# A nanobody against an MPN domain-containing protein

The target, an MPN domain-containing protein: MSNLQTMLKIKREIFNEMIQHCRECLPYEACGILAGKDNFISKIYKIKNIEQSSVSYFMNPKEQLLAMKDMKTYGMDMLAIFHSHPLGSAEPSQKDIELAFYDVYHIIVAIEPKFEVKCFKIENRKFDEQELFIE

The starting nanobody: QVQLVETGGGLVQAGGSLRLSCATSGFISRILRAGWYRQAPGKERELVASILNNGTTYYADSVKGRFTISRDNAKNTISLEMNSLKPDDTAVYYCNIWIKGPGVEENWGQGTQVTVSS

Here is the predicted structure of the unmutated complex.
């Protein structure tokens, strides 16, 4: 019932901050949480990748907890998790699919060789690309 | 403000070699990513090769095995060694860098012409 809206929107300022975070984390995968209301992303939580790897990520648990507290304080929902692929495509890896147990959107930022951003819903070991509207 | 100076372009016979250099005016340690792009007449600019700050490289399929990108931190240069050149490699070649500062800033060189004659 609560997920009848199929279009995810992101504030352009937040989209740009996500891209900058991904660039700043090179050569490692960047990650974080995107929050808002009514499928409109209006807040970013830039979270440290404690694996310090170019091919995998794990969000710092303390920073993740602090983000969840902040979302609760401001009445926001977790709408998406994002991470970057420094080299490769914006397609989910097998690990991305296996670790997708939250019912949220997944955003992947590919950097080399072609910059691209894709959004997915991942359920039951399947993924479906979704549109991401930037406003 | 970082300045980029490209050198090494010119006219070369097919099968020949050229070495492009991109000198930077700043500390190369602040460069997150460097790359060489090319643009032939009537075509879109395309990435040829790139190198990340950990040494990881990428090469376009059309140049893989023939071109080598490298960083020389002591000389503050990023180089593209081009071997076995083909007429299809004819283009203006541009150096591009991403610099860490108050944010990430992208900088471009002026371009250098490479012409490969058959």

The site combines a helical stretch of the target (Asn16, Ile19, Gln20, Arg23, Glu24) with its loop residues Leu26, Pro27, Leu87 and Ile111 to Lys114. The binder meets it mainly through its three variable loops, CDR1, CDR2 and CDR3. Numbering is sequential along each chain rather than by an antibody scheme, and mutations always refer to the binder.

All structures and binding changes here are a computational model's predictions, not observations. Each step modifies the best design so far and is compared with it.

## CDR1, CDR2 and the target's loops

With Arg33Gln + Ser50Lys installed, the binder is predicted to be far inferior. Arg33 in CDR1 forms a salt bridge with target Glu112, and Ser50 in CDR2 hydrogen-bonds to the same residue. The variant has no reliable placement. Glutamine lacks the charge, and lysine may be too long for serine's niche.

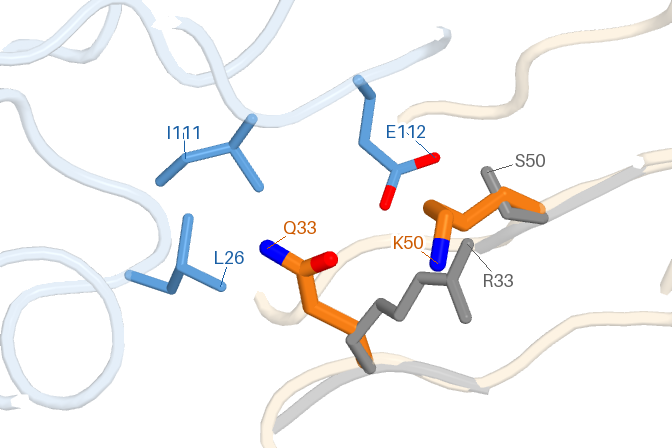
Arg33Gln + Ser50Lys overlaid on the earlier pose near target Leu26, Ile111 and Glu112, with old side chains gray, new ones orange and target residues blue. Dashes in these pictures mark polar contacts in a single prediction; the description keeps to bonds found in a majority of the models.

Should the binder carry Asn53Lys + Tyr58Leu, its predicted affinity falls. In CDR2, lysine loses Asn53's hydrogen bond to the backbone of target Leu26, and binder Leu52 also leaves that residue. Leu58 keeps tyrosine's contacts with target Leu87 and Pro113 and adds Glu112, so the loosening around Leu26 is the likelier cause.

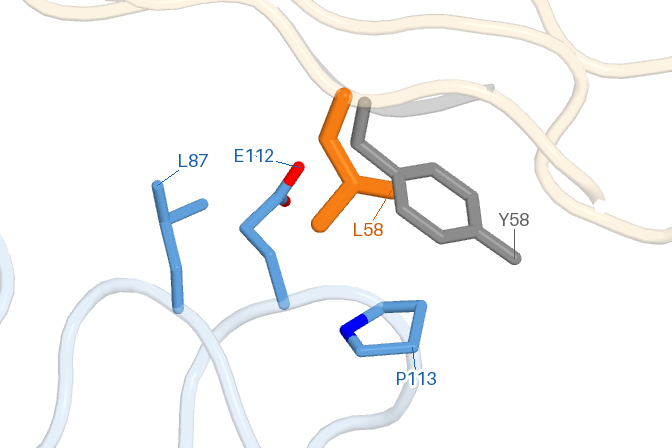
Tyr58Leu beside target Leu87, Glu112 and Pro113.

Should Leu52Val + Asn54Val be made, modelled recognition deteriorates sharply. Val54 still meets target Pro27, as asparagine did, but position 52 slides from target Leu26 to Pro27. The binder shifts, losing Asn53's hydrogen bond and the contact of its Trp98 with target Ile111.

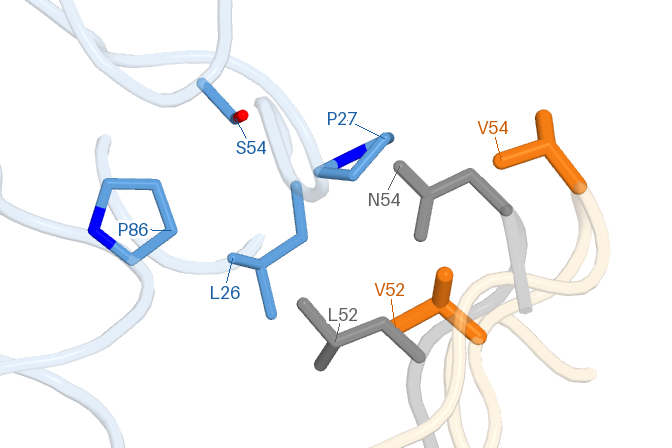
Leu52Val + Asn54Val with target Leu26, Pro27, Ser54 and Pro86.

## The central patch and its charged borders

In silico, the Arg33Lys + Val104Pro variant's affinity drops far below that of the best design so far, and its docking is uncertain. Lysine keeps the charge but may lack arginine's reach toward target Glu112. Proline may also distort CDR3, where Val104 rests against target Arg23 and Glu24.

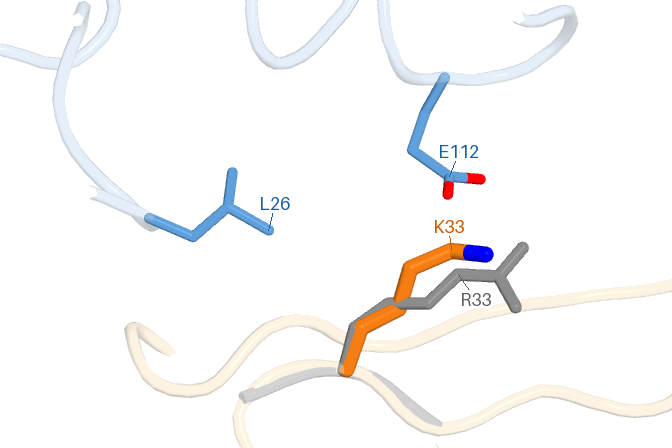
Arg33Lys overlaid on the earlier pose near target Leu26 and Glu112.

With Leu32Pro + Asn53Thr, the binder is expected to be much weaker. Leu32 only grazes target Arg23, Glu24 and Leu26, but proline could bend the backbone beside the binder's Arg33. Threonine may miss Asn53's bond to target Leu26. No dependable pose emerges to test either idea.

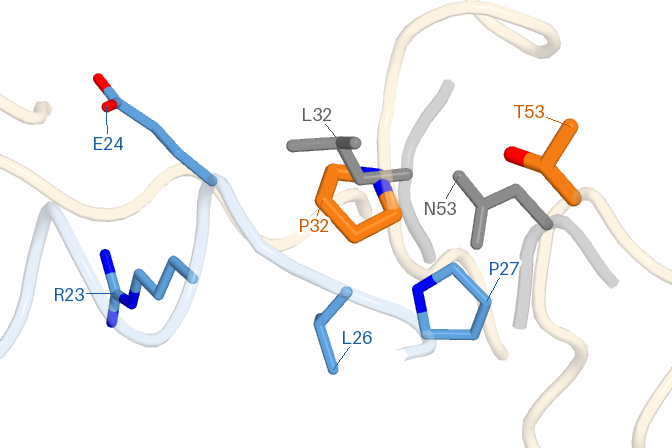
Leu32Pro + Asn53Thr overlaid on the earlier pose near target Arg23, Glu24, Leu26 and Pro27.

Should the binder carry Ser50Arg + Asn53Asp, computed affinity falls steeply, and the complex is poorly defined. Arginine complements target Glu112 in charge but may not fit where serine does. Aspartate resembles asparagine in shape, yet cannot donate a side-chain hydrogen bond to the target's backbone.

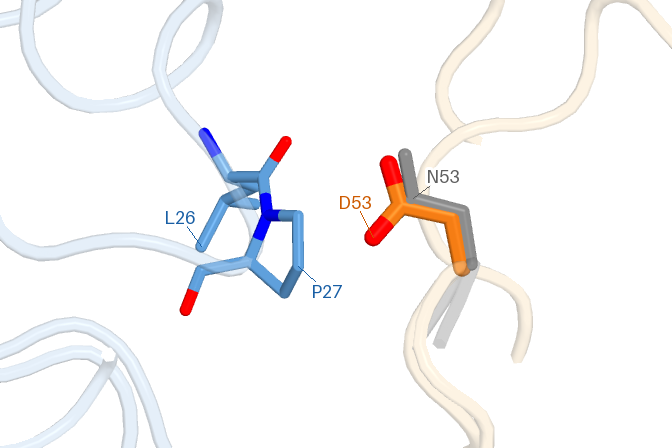
Asn53Asp overlaid on the earlier pose near target Leu26 and Pro27.

Should Arg33Lys + Trp98Tyr be made, predicted recognition suffers badly, with no trustworthy pose. Trp98 in CDR3 spans target Arg23, Leu26 and Ile111, a largely nonpolar surface that tyrosine's smaller ring may cover less well. The salt-bridging arginine changes too, so the blame cannot be divided.

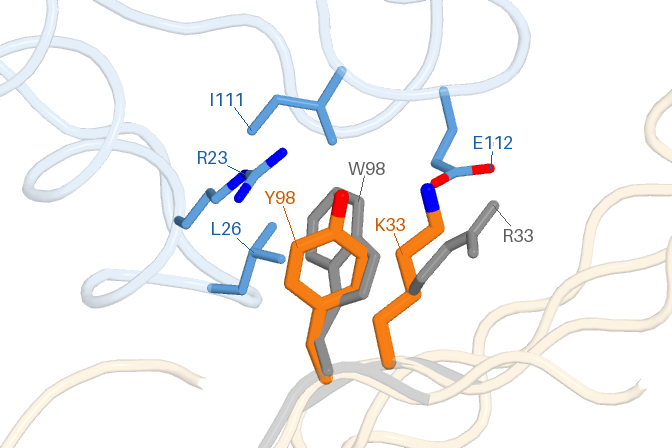
Arg33Lys + Trp98Tyr overlaid on the earlier pose near target Arg23, Leu26, Ile111 and Glu112.

In silico, the Leu32Phe + Arg33Gln variant's affinity declines greatly, and its position is unresolved. Phenylalanine adds bulk beside the target's helix, while glutamine again removes the charge facing target Glu112. The recurring losses suggest that Arg33 matters.

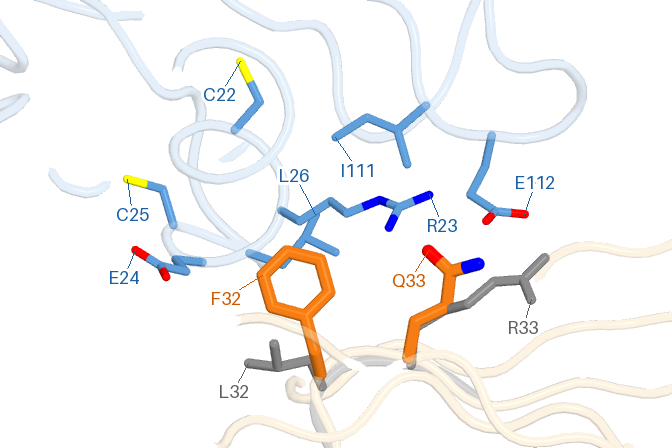
Leu32Phe + Arg33Gln overlaid on the earlier pose near target Cys22 to Leu26, Ile111 and Glu112.

With Asn53Arg + Trp98Ile, the binder is predicted to be far poorer, and it finds no convincing fit. Arginine is much longer than the asparagine that bonds to target Leu26. Isoleucine is hydrophobic but probably too small to bridge target Arg23, Leu26 and Ile111 as tryptophan does.

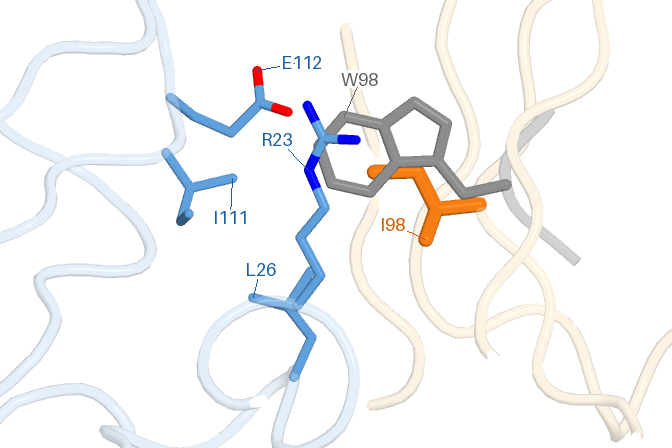
Trp98Ile with target Arg23, Leu26, Ile111 and Glu112.

Should the binder carry Tyr58Arg + Lys100Trp, its expected affinity plunges, and its placement is unclear. A charged side chain replaces the ring lying against nonpolar target Leu87 and Pro113. In CDR3, tryptophan replaces a lysine that just brushes target Glu24, possibly removing some attraction.

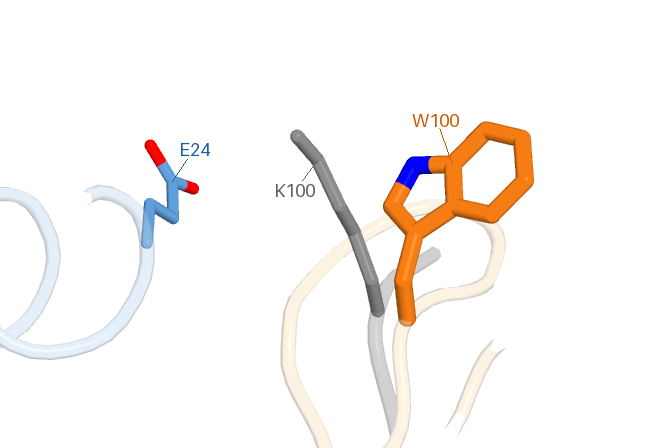
Lys100Trp overlaid on the earlier pose near target Glu24.

## The target's helix and the neighbouring Leu26

Should Leu52Val + Glu106Asp be made, modelled recognition improves, and this becomes the best design so far. In CDR3, Glu106 hardly reaches target Arg23, whereas Asp106 forms a salt bridge with it. Val52 keeps leucine's contact with target Leu26. Binder Leu32, Leu47 and Thr56 gain contacts with target Glu24, Glu112 and Pro27, respectively, while Asn53's hydrogen bond is lost and Val104 leaves target Arg23 and Glu24.

The salt bridge may explain the gain, though neither mutation is tested alone. Since valine is tolerated here, Asn54Val becomes the main suspect in the third step.

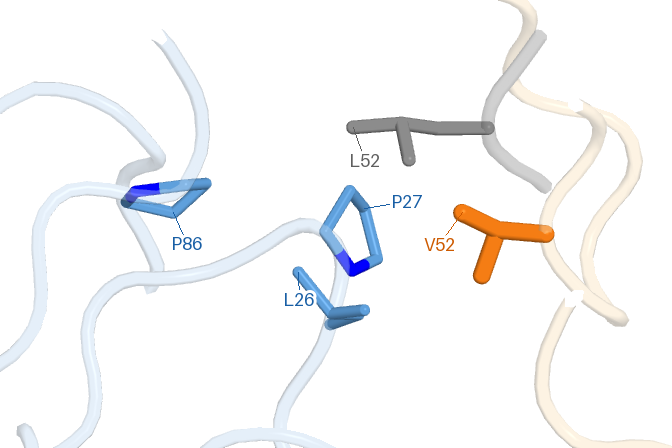
Leu52Val with target Leu26, Pro27 and Pro86.

In silico, the Gly101Pro + Glu105Met variant's affinity falls far short of the best design so far, with no credible pose. The backbone of Gly101 hydrogen-bonds to target Gln20, and proline, rigid and lacking an amide hydrogen, could upset that arrangement. Methionine also removes a negative charge lying just within reach of target Arg23.

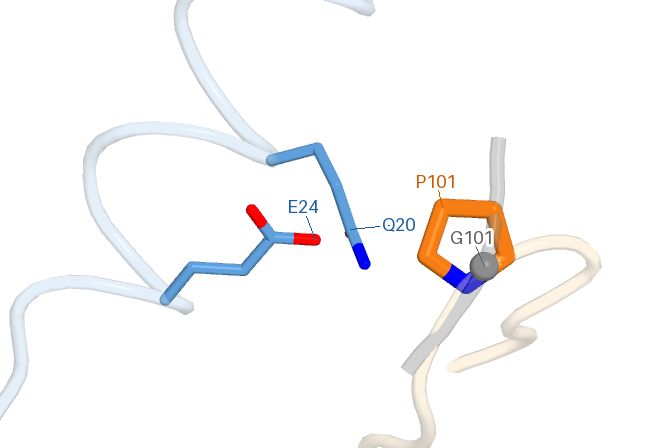
Gly101Pro overlaid on the earlier pose near target Gln20 and Glu24.

With Val52Phe + Trp98Leu, the binder is predicted to be much inferior. Phe52 extends beyond target Leu26 to Pro27 and Leu87, but Leu98 retains only Arg23 of tryptophan's target partners. Binder Val104 returns to target Arg23 and Glu24, while Thr56 leaves target Pro27, and Ile99 and Gly101 lose their backbone bonds to target Gln20. The added contacts apparently cannot offset a less well seated CDR3.

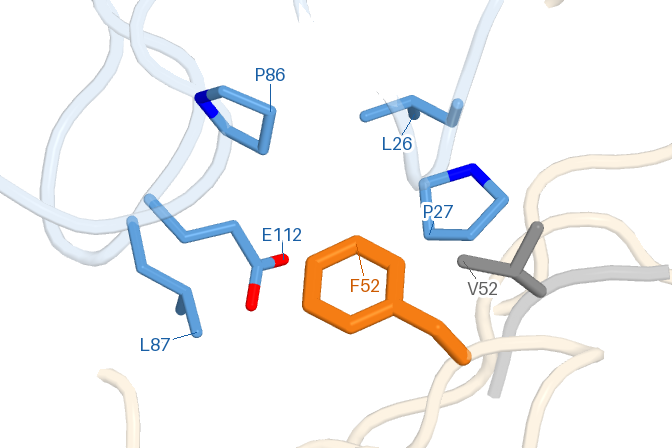
Val52Phe with target Leu26, Pro27, Pro86, Leu87 and Glu112.

Should the binder carry Leu32Asp + Lys100His, computed affinity drops heavily, and no pose is well supported. Leu32 now lies against target Arg23 and Glu24, where aspartate would remove nonpolar surface and could repel the glutamate. Histidine gives up most of lysine's charge near target Gln20 and Glu24.

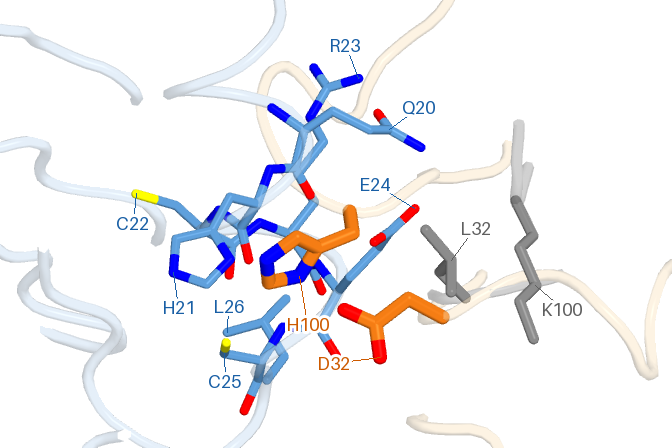
Leu32Asp + Lys100His overlaid on the earlier pose near target Gln20 to Leu26.

Should Lys100Arg + Gly103Leu be made, predicted recognition improves, and both mutations are carried forward. Arg100, like lysine, only skims target Gln20 and Glu24. Gly103 merely grazes target Gln20, but Leu103 settles against the helix at Asn16, Ile19 and Arg23. Its binder neighbour Val104 gives up the contacts it has meanwhile made with target Asn16, Ile19 and Gln20. Leucine probably covers this surface better, although its effect is not isolated.

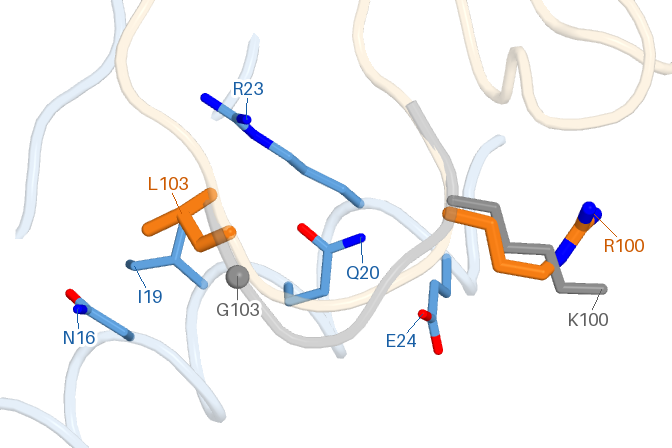
Lys100Arg + Gly103Leu with target Asn16, Ile19, Gln20, Arg23 and Glu24.

## Around target Glu112

In silico, the Arg33His + Thr56Asp variant's affinity is far lower than that of the best design so far, and its docking is unreliable. Histidine, short and mostly neutral, is unlikely to preserve the salt bridge to target Glu112. Aspartate puts a charge where CDR2's Thr56 touches nonpolar target Pro27.

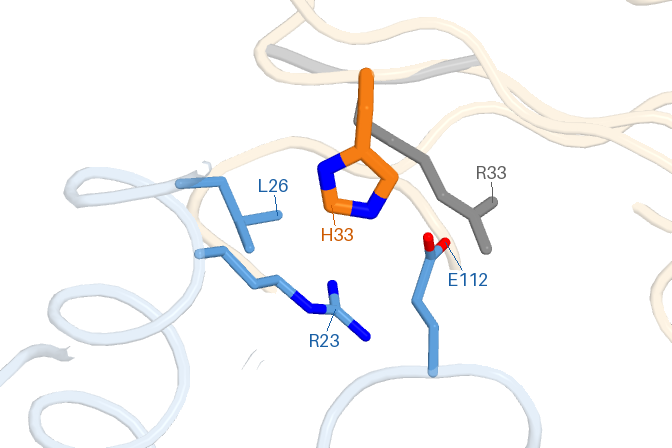
Arg33His overlaid on the earlier pose near target Arg23, Leu26 and Glu112.

With Leu32Val + Ser50Gly, the binder is expected to be far weaker. Val32 keeps target Glu24 but loses Arg23, and glycine cannot make serine's bond to target Glu112. Binder Tyr37 and Tyr58 now hydrogen-bond to that glutamate, and Arg33 gains target Leu26. However, Tyr58 leaves target Pro113, and Leu103 leaves target Asn16 and Ile19. The new bonds seem not to repay the lost packing.

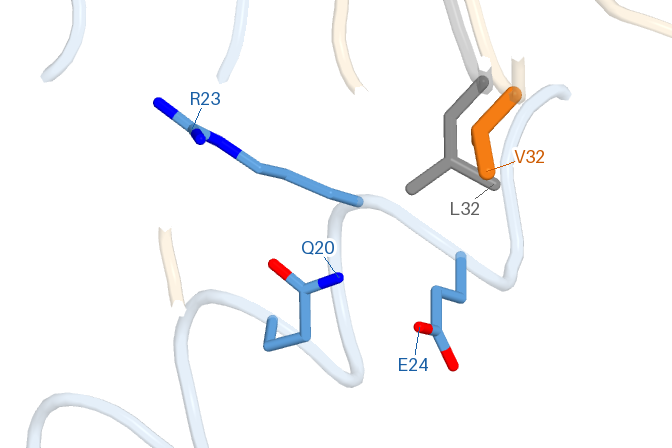
Leu32Val with target Gln20, Arg23 and Glu24.

## The whole interface

The best design overall carries Leu52Val + Lys100Arg + Gly103Leu + Glu106Asp and is predicted to bind far better than the starting nanobody.

Its sequence: QVQLVETGGGLVQAGGSLRLSCATSGFISRILRAGWYRQAPGKERELVASIVNNGTTYYADSVKGRFTISRDNAKNTISLEMNSLKPDDTAVYYCNIWIRGPLVEDNWGQGTQVTVSS

Its interface is modelled with confidence and includes framework contacts: binder Glu44 forms a salt bridge with target Lys114, and binder Leu47 lies against target Glu112 and Pro113. Asp106's salt bridge is not among the main contacts of this final model, so its lasting role is uncertain.

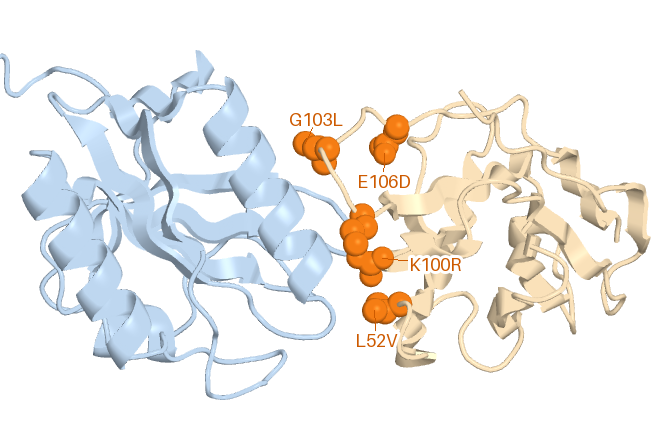
The final complex, with the target pale blue, the binder pale orange and the side chains that differ from the start as orange spheres.

Because mutations come in pairs, preferences at single positions remain inferences. The predictions favor a binder that holds target Glu112 with arginine at 33 and a small hydroxyl side chain at 50, and that covers target Arg23, Leu26 and Ile111 with tryptophan at 98. Around this core, they favor valine or leucine at 52 against target Leu26, Asn54 and Thr56 against target Pro27, and tyrosine at 58 over target Leu87 and Pro113.

Along the target's helix, they favor leucines at 32 and 103, a positive side chain at 100, possibly aspartate at 106, and a CDR3 backbone free to hydrogen-bond to target Gln20. Asn53 is worth keeping, although its hydrogen bond appears dispensable. The predictions argue against replacing Arg33, shrinking Trp98, crowding position 50, introducing prolines at 32, 101 or 104, and placing charges against the target's nonpolar patches.